Side-chain swaps in a minibinder against a WXG100 family protein

The site on this WXG100 family type VII secretion target from Micrococcaceae is a long, mostly helical surface where aliphatic and aromatic side chains lie among polar and charged ones. A binder must cover the nonpolar parts while accommodating their water-loving neighbors. All structures and binding effects described here are computed estimates, and none has been tested experimentally.

Target sequence: MAIWGADVEQLRTLGSKLQAGAGEIEQQRSNLSRVLDSTNWEGPDATHFRGEWSGTHTAALNQVIQALKDAGQKATKNANEQDQASR

Starting binder sequence: MYEKMTKKERLEEAIKILEYFVKNADKMSEKEKEERLKKIEEIGKVDPDFSPLYKIAGILIDHIILAPEDDLLKALEAIIKIFKDFLDSMD

Predicted structure:
Amino acid sequence: MAIWGADVEQLRTLGSKLQAGAGEIEQQRSNLSRVLDSTNWEGPDATHFRGEWSGTHTAALNQVIQALKDAGQKATKNANEQDQASR
Amino acid sequence: MYEKMTKKERLEEAIKILEYFVKNADKMSEKEKEERLKKIEEIGKVDPDFSPLYKIAGILIDHIILAPEDDLLKALEAIIKIFKDFLDSMD
């Protein structure tokens, strides 16, 4: 969806939704960690994957979470700038 | 249809959908993007063990539809890499 021409309220709502999306992904990261810990998947392949999960993949998910938070902050900042420009 | 697939086949199908989405995001209508989101969600519904992985991808796509920004598309590429590593671990 193209959001060109959005008003101040629409930008604030977008910022809030992006922040909420980051929280939802954070919950699913935690849920996936529990699934991986609770599965009956054993052996050298399982051990290797759990090591990569706790390091590399968790870090990648944290970056995704941060990208959503940064996008939300940008939308809120744009809303504030448009609000000030309307003086 | 997805319930008849193995976990490995579901990951392969999801990766195809996600890669197509990233490659063609600027060419797809909103309806076409939503159709791909629905496919990811349907795959996740039939795979309870990996449901959180599919939900992560779906949440990100939903927000890309709302706010089509390059940083979010790059984030989706990182998700695709995670899917591929899951797939590779299922030898």

The 91-residue binder meets the target mainly through its third and fourth helices. Each mutant is made from, and compared with, the best design so far, called the template. Swaps always refer to binder residues.

The first mutant combines I56T and I59D in helix 3. I56 rests against target I25, Q28 and L61, and I59 against target G21, E24 and I25. Predicted affinity turns out much lower, and the mutant is set aside. No reliable binding arrangement emerges. Both swaps put polar groups near target I25, and aspartate may also repel target E24, but their effects cannot be separated.

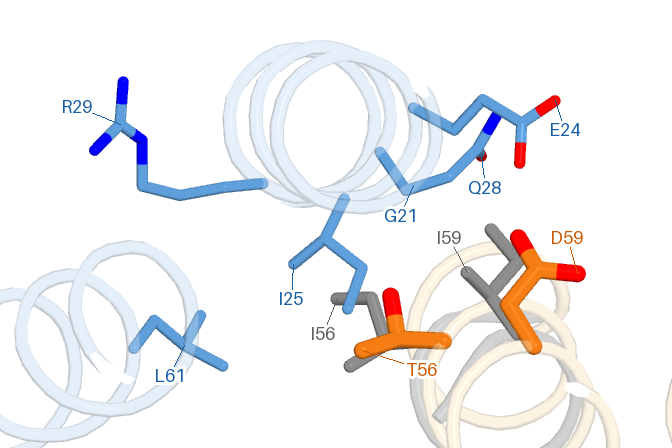
I56T and I59D, overlaid on the template's pose, with target G21, E24, I25, Q28, R29 and L61; old side chains are gray, new ones orange and target residues blue. Dashes in these pictures mark polar contacts in a single prediction; the text goes by what most predictions agree on, which may be fewer bonds.

L73K replaces a helix 4 leucine that has no consistent contact with the target. The mutant is predicted to be a looser binder than the template and is dropped. Lysine makes no lasting contact either, so the interface offers no explanation, although the leucine may support the binder's own fold.

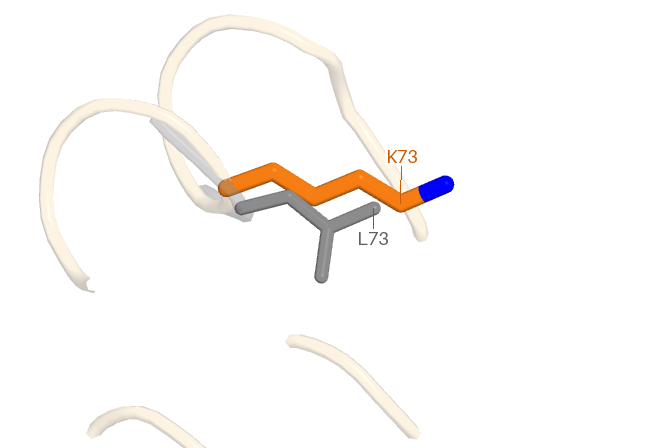
L73K, with no target residue near enough to be drawn.

L60V shortens a helix 3 side chain that lies against target V64 and L68. Relative to the template, the swap is expected to disfavor complex formation, and leucine stays. The complex cannot be modeled with confidence. Valine may fall short of this nonpolar patch, and its branch near the backbone suits a helix less well.

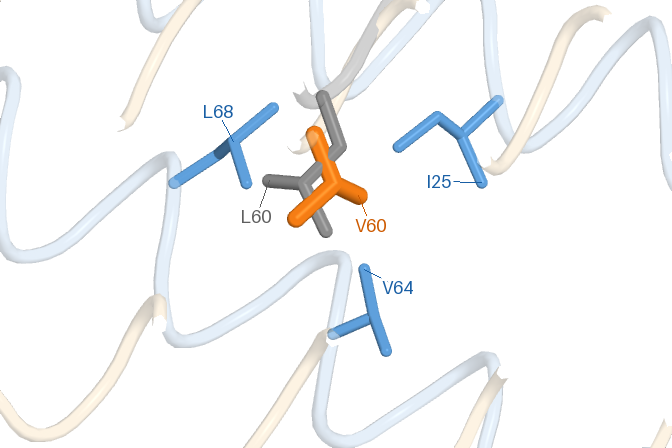
L60V with target I25, V64 and L68.

F86L, in helix 4, exchanges a ring that touches target L32, L36, F49 and W53 for a smaller aliphatic group. Predicted engagement intensifies greatly, and this mutant becomes the template. Leucine sits against target W41 and F49, while binder S89 loses touch with F49. A shorter contact list thus accompanies a better outcome, perhaps because leucine settles among the target's aromatic rings more easily than rigid phenylalanine.

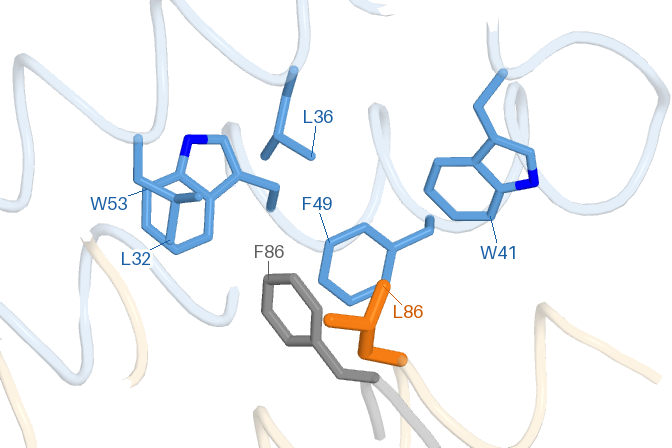
F86L with target L32, L36, W41, F49 and W53.

P52E and L60R are introduced together in helix 3, where P52 meets target N31 and L32, and L60 meets target V64. Predicted binding moves sharply downward, and neither swap is retained. The mutant finds no dependable placement on the target. Burying charges against nonpolar surface is a plausible cost, though either swap could be responsible.

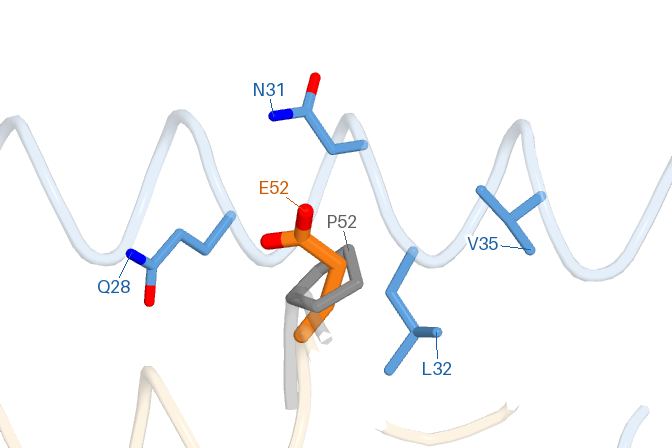
P52E with target Q28, N31, L32 and V35.

L72V trims a helix 4 residue in contact with target A67 and L68. It leaves a much weaker predicted binder, so the template stands. Valine only grazes target L18 and L68. Helix 3 contacts also change: binder L60 trades target V64 for I25, and binder L66 gains target L14, while binder H63 and A67 lose target G21 and L18, respectively. Leucine's reach may keep this end of the binder seated.

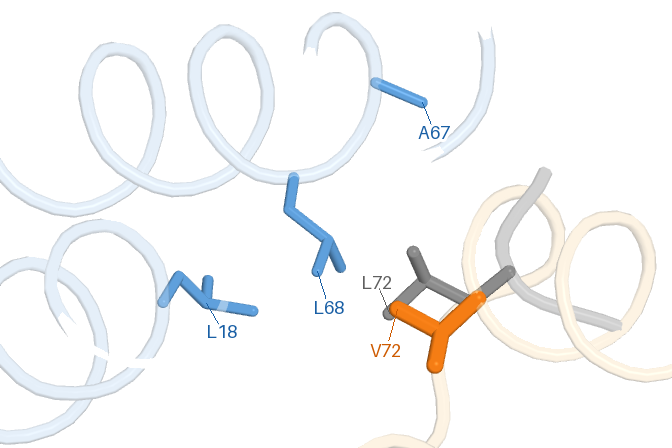
L72V with target L18, A67 and L68.

S89K lengthens a residue near the end of helix 4 whose serine touches target W41. Computed affinity comes out higher, and the swap joins F86L in the template. Lysine keeps that contact and extends to target D45, H48 and F49. Its hydrocarbon stem can lie along the rings, and its positive tip probably suits the nearby aspartate, although no salt bridge is seen.

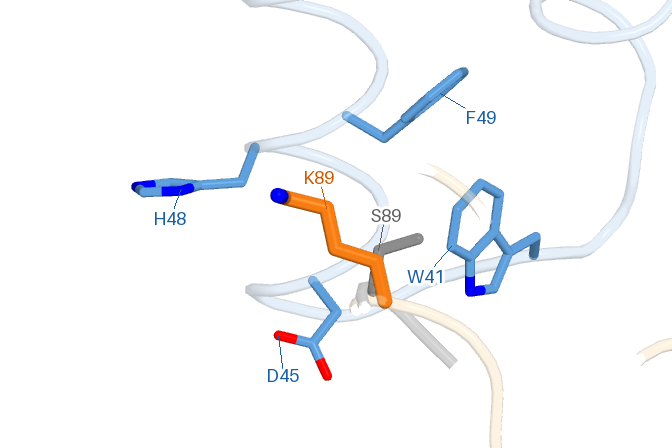
S89K with target W41, D45, H48 and F49.

E69R reverses the charge of a loop residue that forms a salt bridge with target K74. Binding is predicted to be far looser, and glutamate is kept. Arginine merely brushes target A71. Binder H63, A67 and L72 each lose a contact, and gains at binder L60, L66 and K89 do not compensate. Placing a positive charge near the target's lysine may push this end of the interface out of position.

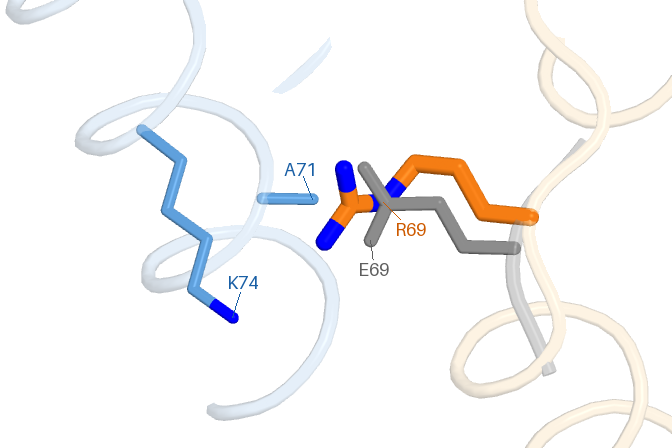
E69R with target A71 and K74.

L60W puts a large ring in place of the helix 3 leucine that touches target V64 and L68. Compared with the template, it is computed to disfavor the complex strongly and is not adopted. Tryptophan retains both contacts and adds target I25, while binder I82 gains target W53, so lost contacts are not the explanation. Together with L60V, the result suggests a space that fits leucine closely.

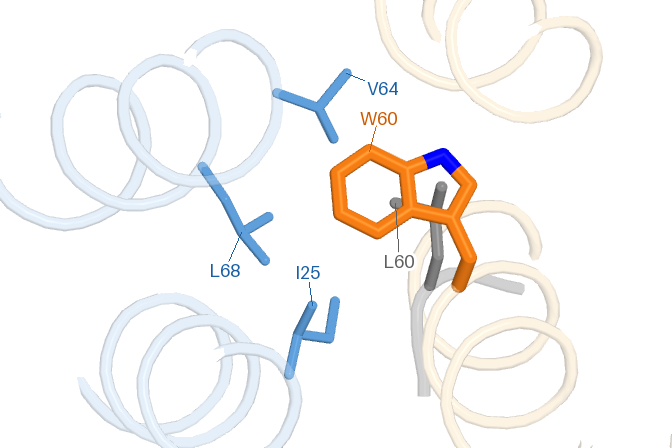
L60W with target I25, V64 and L68.

P52L replaces the helix 3 proline that lies against target Q28, N31 and L32. Modeled engagement fades markedly, and the template is unchanged. No trustworthy bound structure results. Since the mutant containing P52E also fares badly, proline's compact ring or its restraint on the backbone may matter more than nonpolar character alone.

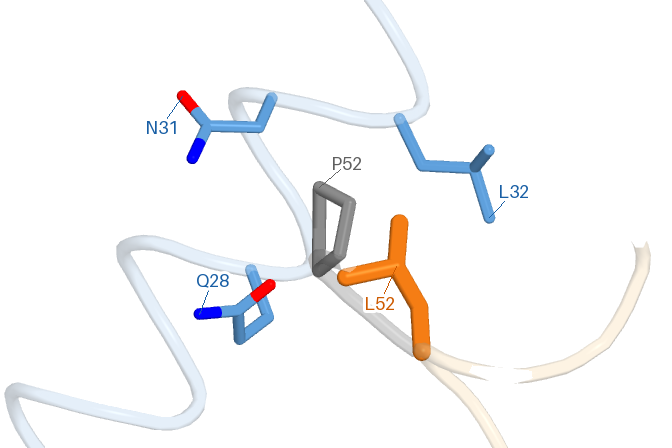
P52L with target Q28, N31 and L32.

K89E reverses the charge of the helix 4 lysine that spans target W41, D45, H48 and F49. The predicted direction of binding is steeply downward, and lysine remains. Glutamate hydrogen-bonds to target H48 and still touches F49, but it gives up W41 and D45 and comes close to the like-charged target E52. The order of lysine, serine and glutamate is consistent with an acidic neighborhood that prefers positive charge.

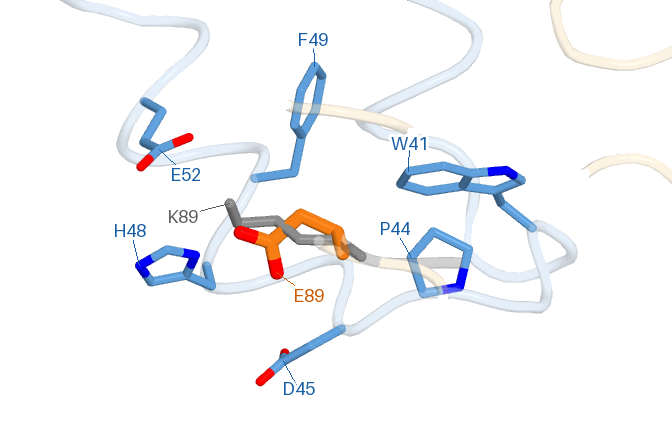
K89E with target W41, P44, D45, H48, F49 and E52.

L53W enlarges a helix 3 residue that touches target L32. The result is expected to be a far weaker binder and is discarded. The ring reaches target L32, W53, H57 and L61, and binder I82 gains target A60. However, binder D85 no longer rests against target F49 and H57, and binder L86 loses target W41. The added bulk may lever helix 4 away from its aromatic partners.

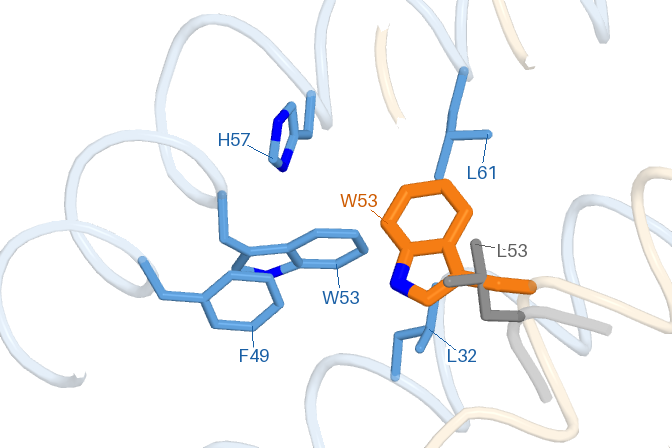
L53W with target L32, F49, W53, H57 and L61.

H63V and L86I change one residue in each interface helix. H63 hydrogen-bonds to the backbone of target K17 and touches target L18, G21 and L68, while L86 touches target W41 and F49. Predicted affinity is much lower, and both swaps are left behind. Valine keeps only target L18, and isoleucine only F49. The salt bridge from binder E69 to target K74 disappears, and new contacts, including a bridge from binder D62 to target K17, do not offset the losses. Both replacements branch near the backbone and may fit poorly, but neither is tested alone.

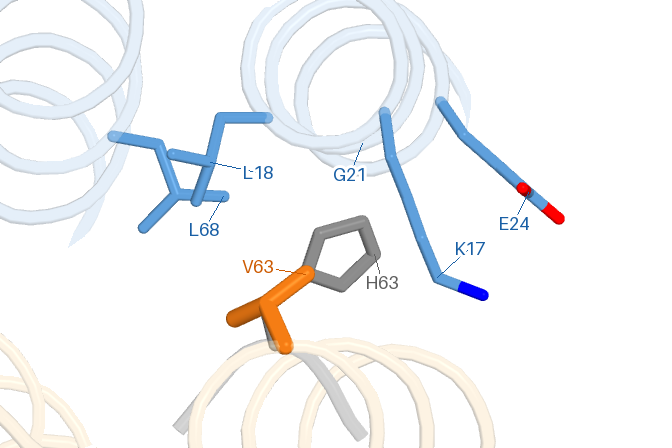
H63V with target K17, L18, G21, E24 and L68.

I59V removes one carbon from the helix 3 side chain that covers target G21, E24 and I25. The mutant is predicted to be a far looser binder than the template and is not kept. Valine touches the same residues, but binder L60 loses target L68 and binder H63 loses target G21. Glycine leaves a hollow on a helix surface, and isoleucine may fill this one well enough to steady its neighbors.

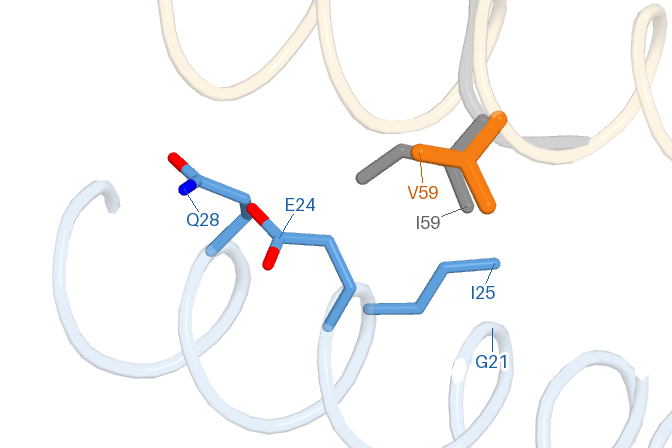
I59V with target G21, E24, I25 and Q28.

H63E alters the helix 3 histidine that bonds to the target K17 backbone and meets target L18, G21 and L68. It is expected to leave complex formation about the same, so the template keeps histidine. Glutamate still touches target L18 and L68, but the backbone bond and the bridge from binder E69 to target K74 are gone. Binder I82 gains target W53, and binder K89 gains a hydrogen bond to target H48. Neither lost bond appears indispensable, which suggests that E69R costs more than its salt bridge alone.

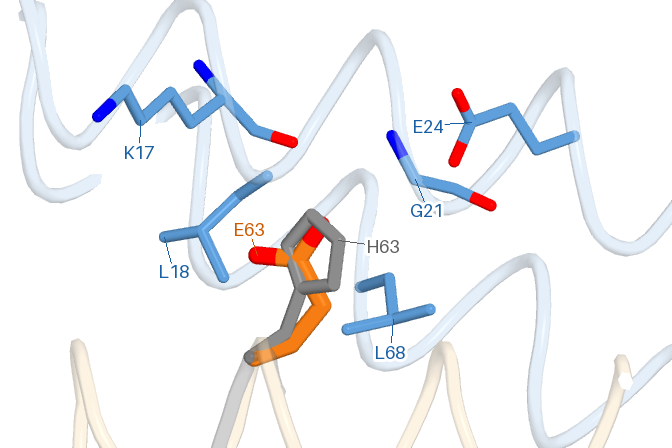
H63E with target K17, L18, G21, E24 and L68.

D49M and A78K change two marginal positions. D49, in a loop, skims target L32 and V35, and A78, in helix 4, skims target A60. Modeled engagement strengthens, and the pair enters the template. Methionine meets target T39, while lysine hydrogen-bonds to target Q63 and lies along Q63 and V64. Binder M90 gains target W41, and binder L53 loses target L32. Both longer side chains plausibly extend the interface, but their separate contributions are unknown.

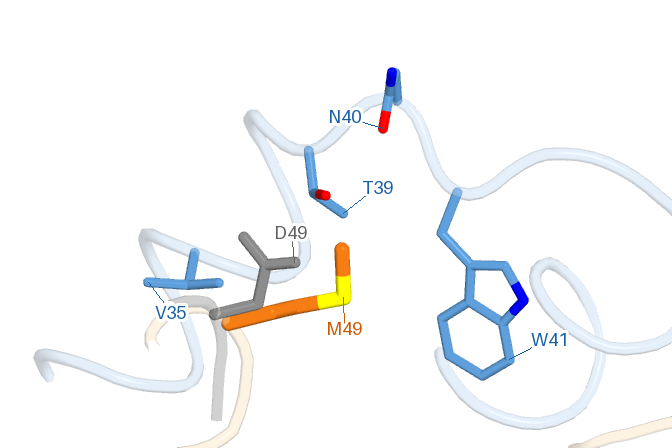
D49M with target V35, T39, N40 and W41.

This last template is the best design overall. It carries D49M, A78K, F86L and S89K, has a confidently modeled interface, and is predicted to bind far better than the starting design.

Final binder sequence: MYEKMTKKERLEEAIKILEYFVKNADKMSEKEKEERLKKIEEIGKVDPMFSPLYKIAGILIDHIILAPEDDLLKALEKIIKIFKDLLDKMD

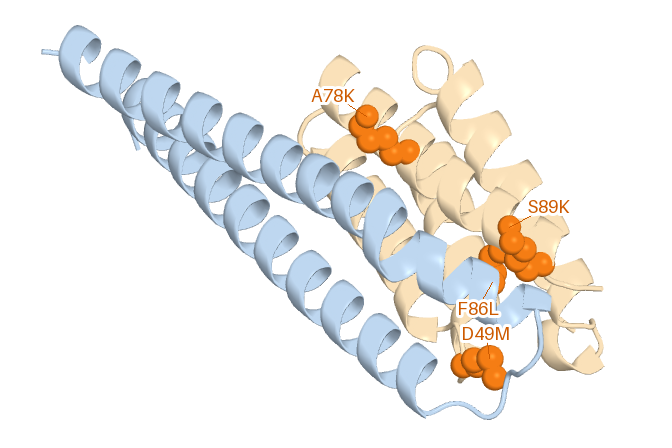
The whole final complex, with the target in pale blue, the binder in pale orange and side chains that differ from the start as orange spheres.

The predictions favor a closely fitted nonpolar core for this target. On the binder, that means proline at 52 against target N31 and L32, isoleucine at 59 over target G21 and I25, and leucines at 60 and 72 against the patch formed by target V64, A67 and L68. Binder I56, A75, I79 and I82 complete this surface, though none is varied alone. At 86, leucine beside target W41 and F49 is preferred to phenylalanine.

Around the core, the predictions favor long side chains whose charge complements the target: lysine at binder 89 near target D45, and glutamate at binder 69 near target K74. Methionine at 49 and lysine at 78 are favored as a pair, and position 63 accepts histidine or glutamate. The models argue against shortening 59, 60 or 72 to valine, placing tryptophan at 53 or 60, replacing the proline, adding charge to the core, and reversing the charge at 69 or 89. They also favor keeping binder L73, even though it makes no consistent contact with the target.